Student: Which surface of the target, a Fur family transcriptional regulator from Actinomycetota, does this 92-residue minibinder cover?

The target is: MKRVSPPKALRRKSSRESRLIEVINELEQFLSAQQIHKILNEQGSSIGLATIYRRLERLSQEGKVDALISPSGERLYRRCGQDSGHHHHLICRICGATQEFDLEAVEVVTSKIAKKHGYQDVSHNLEVFGVCASCQSSVTKSISKPKLR

The starting binder is: MIEKIYRLIELLRKVGRQDVTYRFYVNRLRRYAQNGEHRRAILGESNSRRAREIRRRFRRMLRRALGFLRRYLPEENPEFQEMRRLIEEILQ

Predicted structure:
């Protein structure tokens, strides 16, 4: 017996968790637990939505997943950026397209404010939501205004 | 190889339109095709432990994408057959 494969029934939960971790590590955009569930189902996984939610929250607490609350109040998840000490996200509110960025000026300003008021151990969260260029083409047509001057 | 990845992306966008699962694969393939660490790894320009890990994940992702496409597209669909051929050539 050269191959050691666990029985299908005994490994169902472990195999489901491994598949979830694989999908998470490949997320290039912020998605809800429901959208992640859809992707997993379409890959043949039977993992339940509630289990996905619990695992995503646990991974977020462990720093292995980025999580945020969208402007509509929905929890969204994305893979962590590698090798980034500070990173923020620019997110399209229509399609979820995400760009990572560092903004050193914000770090400098917030540190100065904290020092001025005697705060230590400071942290901040910054996500920027807008409409990406691809999504603007339909919206911009209906909103254009003549430029004064 | 990079040309085959871009052709695969083109076909996935055509067939999947705005479907989130098709977009998931498109976005991941773009990361491998664009300049950077992942592209260097799949082109064989690094043999570090991380580059080998990136190549393993790339190959697994392609096999999962093929399984997804097979479940949701008819076997005789010409876009499916071309995507399958591209994936098989990349995995070679």
């Amino acid at each position: 017996m050269k191959r050691v494969s666990p029985p299908k029934a005994l490994r169902r939960k472990s195999s489901r968790e491994s598949r979830l971790i694989e999908v998470i590590n490949e997320l290039e955009q912020f998605l809800s637990a429901q959208q992640i569930h859809k992707i997993l189902n379409e890959q043949g996984s039977s993992i339940g939505l509630a289990t996905i939610y619990r695992r995503l929250e646990r991974l977020s607490q462990e720093g292995k997943v980025d999580a945020l609350i969208s402007p509509s109040g929905e929890r969204l998840y994305r893979r962590c950026g590698q090798d980034s000490g500070h990173h923020h996200h620019l997110i399209c509110r229509i399609c979820g397209a995400t760009q990572e960025f560092d903004l050193e000026a914000v770090e400098v300003v917030t540190s100065k404010i904290a020092k001025k008021h005697g705060y230590q151990d400071v942290s901040h969260n910054l996500e920027v939501f807008g409409v990406c260029a691809s999504c603007q083409s339909s919206v911009t047509k209906s909103i254009s205004k003549p430029k004064l001057r | 190889m990079i040309e085959k990845i871009y052709r695969l992306i083109e076909l996935l966008r055509k067939v999947g339109r705005q479907d989130v699962t098709y977009r998931f694969y498109v976005n991941r393939l773009r990361r491998y095709a664009q300049n950077g660490e992942h592209r260097r790894a799949i082109l064989g320009e690094s043999n570090s432990r991380r580059a080998r890990e990136i190549r393993r994940r790339f190959r697994r992702m392609l096999r999962r994408a093929l399984g997804f496409l097979r479940r949701y597209l008819p076997e005789e669909n010409p876009e499916f057959q071309e995507m399958r051929r591209l994936i098989e050539e990349i995995l070679q």

Tutor: It covers a patch of helices and loops, where the target's hydrophobic Val23, Leu27, Leu31 and Ile39 lie among charged residues, including Glu22, Glu26, Glu28, Lys38 and Glu42. All the structures and binding outcomes here are computed, not measured.

Student: In the binder's helix 4, Phe68 rests against target Glu42. What does F68H do?

Tutor: It is predicted to be tolerated, with no gain. Histidine also lies against Glu42, so either ring seems adequate. The start remains the running best.

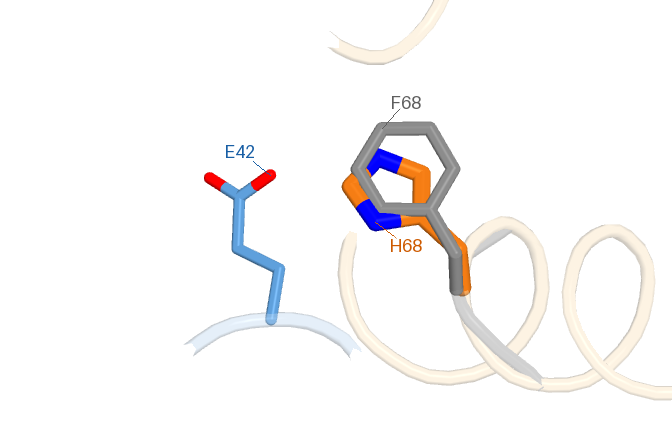
F68H beside target Glu42, with the old side chain gray, the new one orange and the target residue blue. Throughout, dashed lines are the polar contacts of just the one model drawn; the text goes by what most predictions agree on, which may be fewer bonds.

Student: Binder Tyr72, a turn along, also touches Glu42. What about Y72D?

Tutor: Predicted binding is about the same, and tyrosine stays. Aspartate makes no lasting target contact, which suggests the ring contributes little.

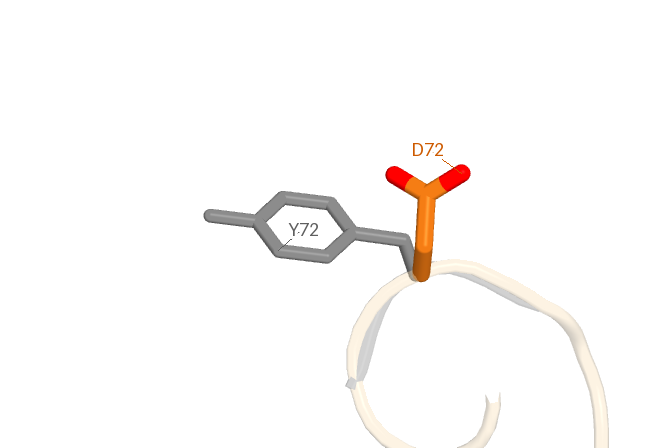
Y72D, with no target residue near enough to draw.

Student: Asp19, in a binder loop, forms a salt bridge with target Lys38 but sits near Glu42's like charge. How does D19Y fare?

Tutor: Predicted binding is far weaker, so Asp19 stays. This design cannot be placed reliably on the target, so losing the salt bridge is only a possible explanation.

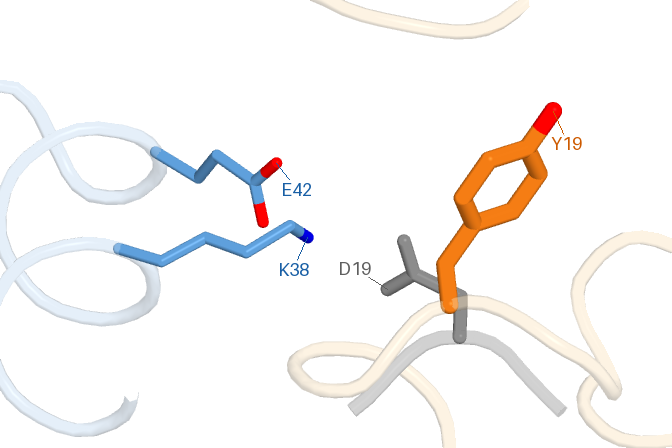
D19Y overlaid on the earlier pose, with target Lys38 and Glu42.

Student: Back at Tyr72 and its contact with target Glu42, what about Y72K?

Tutor: The modelled interface improves, giving a new running best. Lysine still lies along Glu42 and adds a salt bridge. Since aspartate makes little difference here, the gain probably comes from that charge pair rather than from removing the ring.

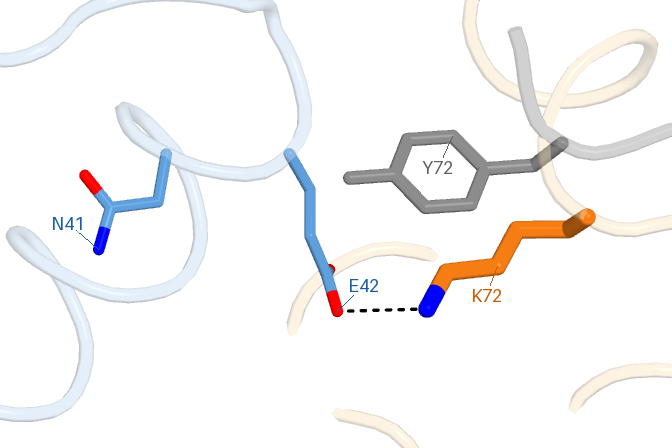
Y72K with target Asn41 and Glu42.

Student: In the binder's helix 2, Arg23 leans on target Cys95. What happens with R23N?

Tutor: It is predicted to be advantageous and joins Y72K. Asparagine keeps the Cys95 contact and hydrogen-bonds to the backbone of target Ile94. Binder Asn27 also gains a hydrogen bond to the Cys95 backbone, and binder Arg30 to target Ser134. A shorter polar side chain may let the helix settle against this loop.

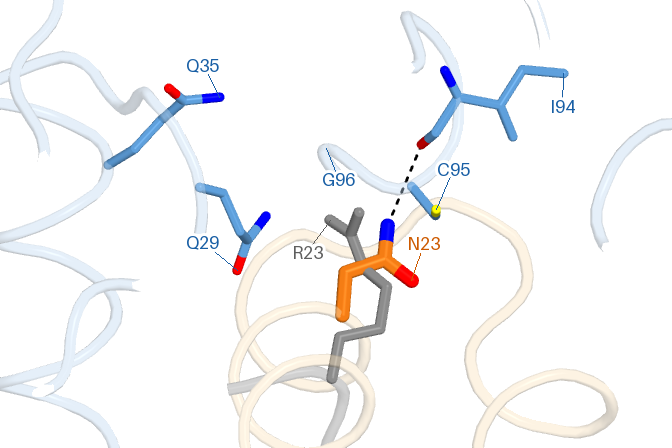
R23N with target Gln29, Ile94 and Cys95.

Student: Binder Arg31 forms a salt bridge with target Glu28, close to the target's positive Arg79. What if R31E reverses the charge?

Tutor: That is predicted to destabilize the complex, so arginine stays. Glutamate faces Glu28, probably turning attraction into repulsion, and the hydrogen bonds to target Cys95 and Ser134 disappear.

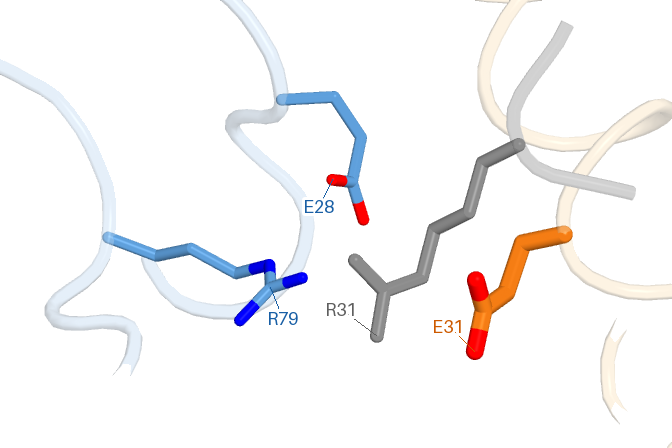
R31E with target Glu28 and Arg79.

Student: Binder Asn23 touches target Cys95 and bonds to the Ile94 backbone. How does N23I compare?

Tutor: Predicted binding is weaker, and the running best keeps asparagine. Isoleucine still touches Cys95, but its side chain cannot hydrogen-bond, and binder Asn27 loses its bond to Cys95 too. This loop seems to reward hydrogen bonding over packing alone.

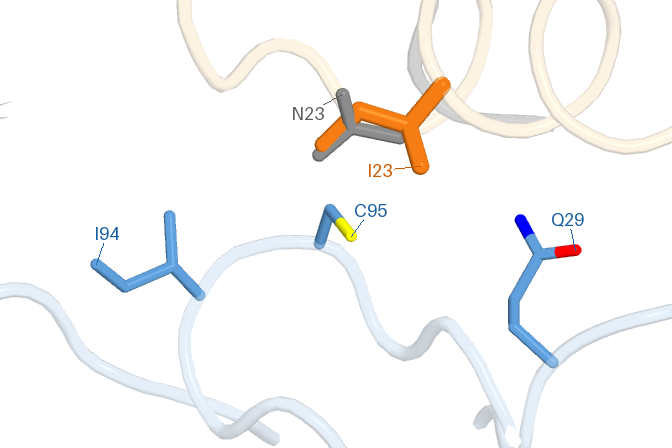
N23I with target Gln29, Ile94 and Cys95.

Student: In the running best, binder Arg28 lies against target Glu26 in a salt bridge. What does R28A do?

Tutor: It is predicted to stabilize the complex and is carried forward with Y72K + R23N. Alanine only grazes Glu26 and Glu28, but its neighbours engage: binder Tyr32 hydrogen-bonds to Glu26, while binder Arg31 bonds to the backbone of target Asn25 and rests against Arg79. Removing a long side chain may give them room, apparently outweighing the lost salt bridge and lost bonds to target Cys95 and Ser134.

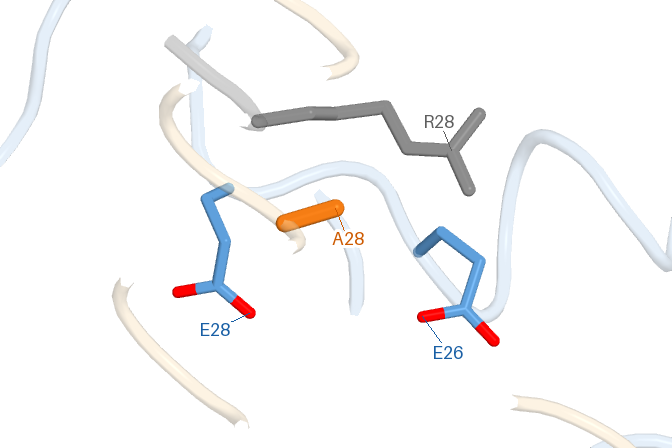
R28A with target Glu26 and Glu28.

Student: Binder Thr21 touches target Ile39 and hydrogen-bonds to Glu42. And T21F?

Tutor: Predicted binding hardly changes, so threonine stays. The ring covers target Lys38, Ile39 and Glu42, but the threonine hydrogen bond goes, as does binder Asp19's salt bridge. Gains and losses may cancel.

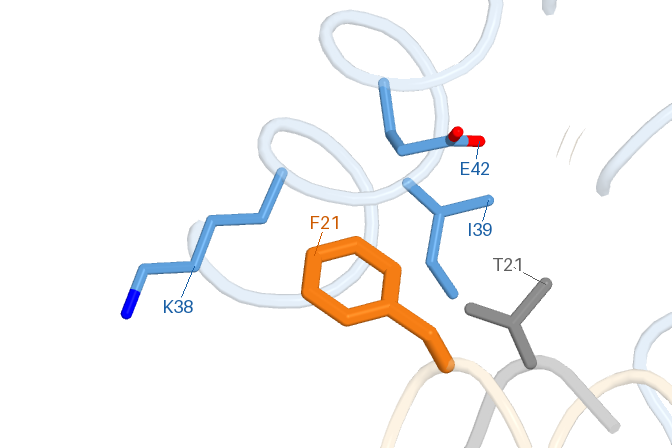
T21F with target Lys38, Ile39 and Glu42.

Student: Gln18, in a binder loop, just brushes target Ile94. What about Q18R?

Tutor: The mutation is predicted to be neutral and is not kept. Arginine hydrogen-bonds to target Ser138, but such a bond at the rim may be worth little in competition with water.

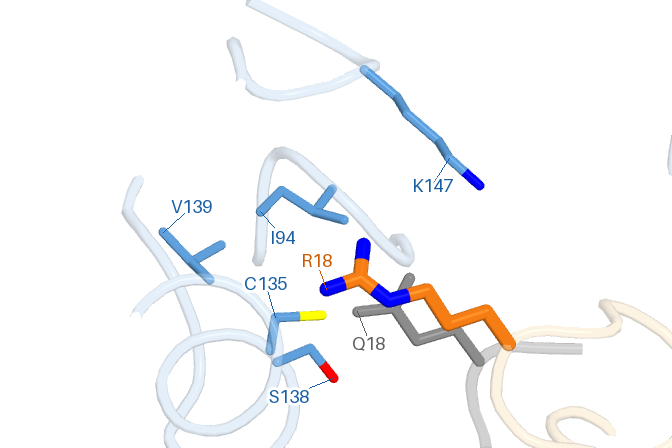
Q18R with target Ile94, Cys135 and Ser138.

Student: Binder Arg71 skims target Glu42 and Gly44. How does R71L do?

Tutor: The design is predicted to be level with the running best, which stands. Leucine scarcely reaches Glu42, so there seems little contact to gain or lose.

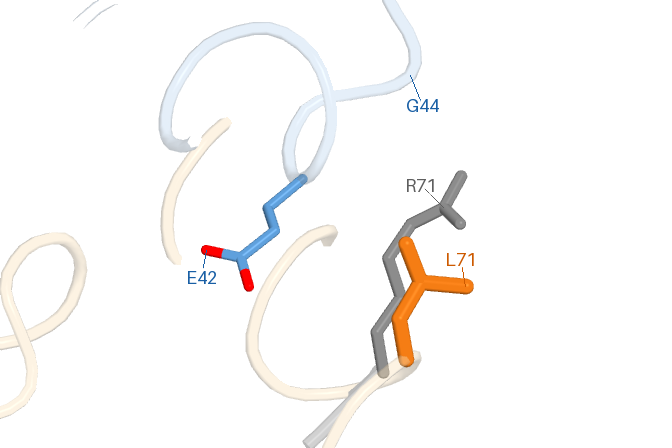
R71L with target Glu42 and Gly44.

Student: Binder Arg49, in helix 4, has no persistent target contact. What follows from R49M?

Tutor: Predicted binding is essentially unchanged, and arginine stays. Methionine finds no stable partner either, as expected for a position outside the interface.

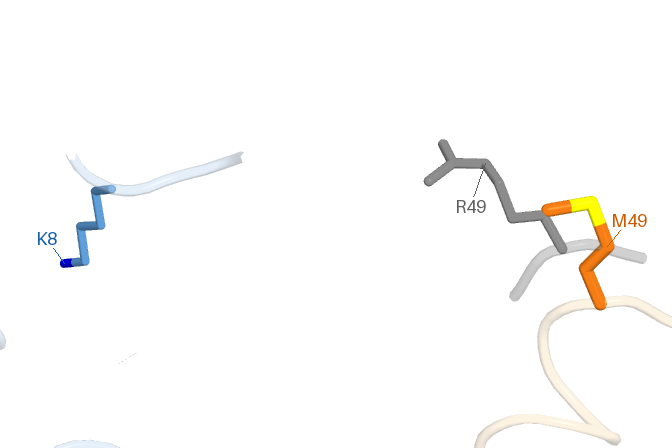
R49M with target Lys8.

Student: Binder Phe24, in helix 2, nestles against target Val23, Glu26, Leu27 and Ile39, and its backbone hydrogen-bonds to Gln29. What about F24L?

Tutor: The modelled interface deteriorates sharply, so phenylalanine stays. Leucine retains Glu26, Leu27 and Ile39 but loses Val23 and the backbone bond, and binder Arg57 loses its salt bridge to Glu26. The smaller side chain probably underfills this hydrophobic patch.

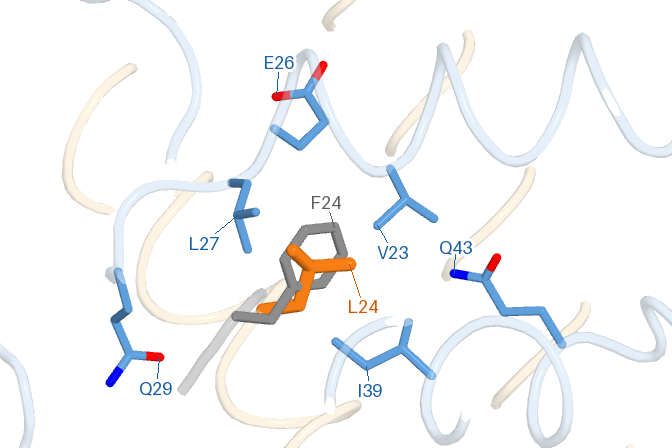
F24L with target Val23, Glu26, Leu27, Gln29 and Ile39.

Student: Binder Arg64 pairs with target Glu22 while touching the target's like-charged Arg19. What does R64W do?

Tutor: It is predicted to be tolerated, without displacing the running best. Tryptophan lies against target Glu22, Val23 and Gln43. New packing and less repulsion may compensate for the missing salt bridge.

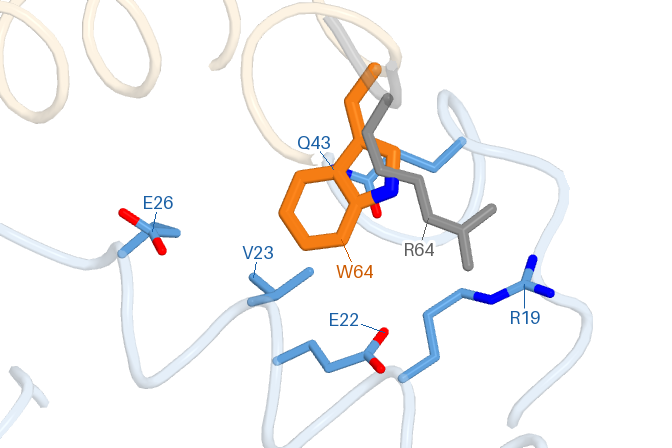
R64W with target Arg19, Glu22, Val23 and Gln43.

Student: Returning to Thr21, which touches target Ile39 and bonds to Glu42, how does T21I fare?

Tutor: Predicted binding is similar, so threonine remains. Like phenylalanine here, isoleucine contacts Lys38, Ile39 and Glu42 while binder Asp19 loses its salt bridge. It looks like another even trade of polar contacts for packing.

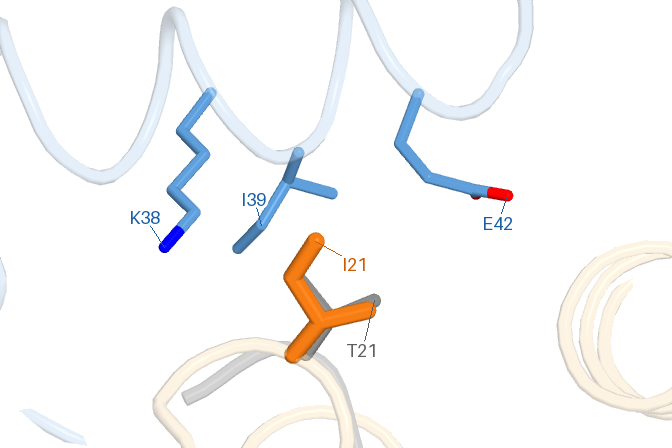
T21I with target Lys38, Ile39 and Glu42.

Student: Binder Arg31 now bonds to the target's Asn25 backbone, pairs with Glu28 and touches Arg79. What happens with R31L?

Tutor: It is predicted to be severely damaging. Leucine still touches Glu28 and Arg79, but the hydrogen bond and salt bridge vanish, along with binder Arg57's bridge to Glu26. Together with R31E, this suggests that arginine's polar contacts outweigh any repulsion from Arg79.

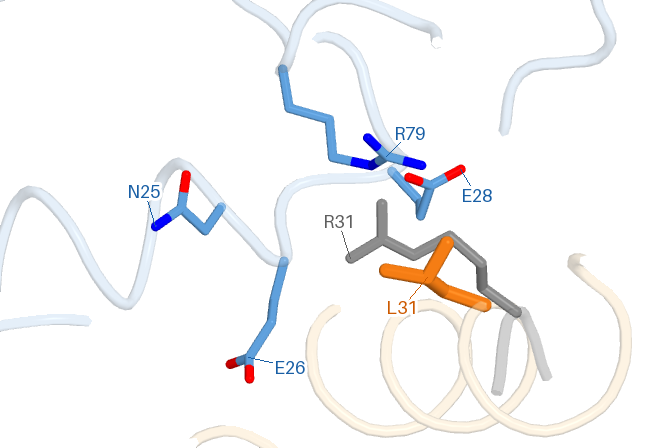
R31L with target Asn25, Glu26, Glu28 and Arg79.

Student: Which design is best overall?

Tutor: The one carrying R23N + R28A + Y72K, whose predicted binding is far stronger than the start's. Its sequence is: MIEKIYRLIELLRKVGRQDVTYNFYVNALRRYAQNGEHRRAILGESNSRRAREIRRRFRRMLRRALGFLRRKLPEENPEFQEMRRLIEEILQ

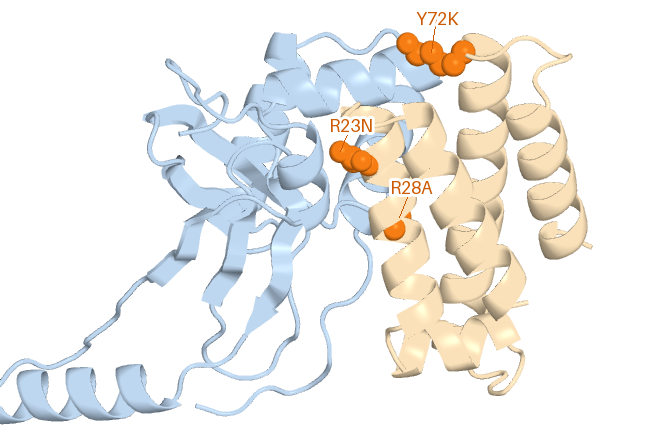
The whole final complex, with the target pale blue, the binder pale orange and the side chains changed by R23N + R28A + Y72K as orange spheres.

Student: So what does this target want from a binder?

Tutor: On binder helix 2, the predictions favor Phe24's large ring on the hydrophobic patch and Arg31 facing target Glu28 and Asn25. They favor a small residue at 28 and asparagine at 23, although its Ile94 bond is not a steady contact in the final model. On helix 4, they favor Lys72 beside target Glu42, with binder Arg57 and Arg60 pairing with target Glu26 and Glu22. Binder positions 18, 21, 49, 64, 68 and 71 accept the replacements tried.

They argue against shrinking Phe24 to leucine, making position 31 acidic or hydrophobic, and putting isoleucine at 23. They also strongly prefer aspartate to tyrosine at 19, though probably not for its salt bridge alone, since the designs mutated at 21 lose that at little predicted cost.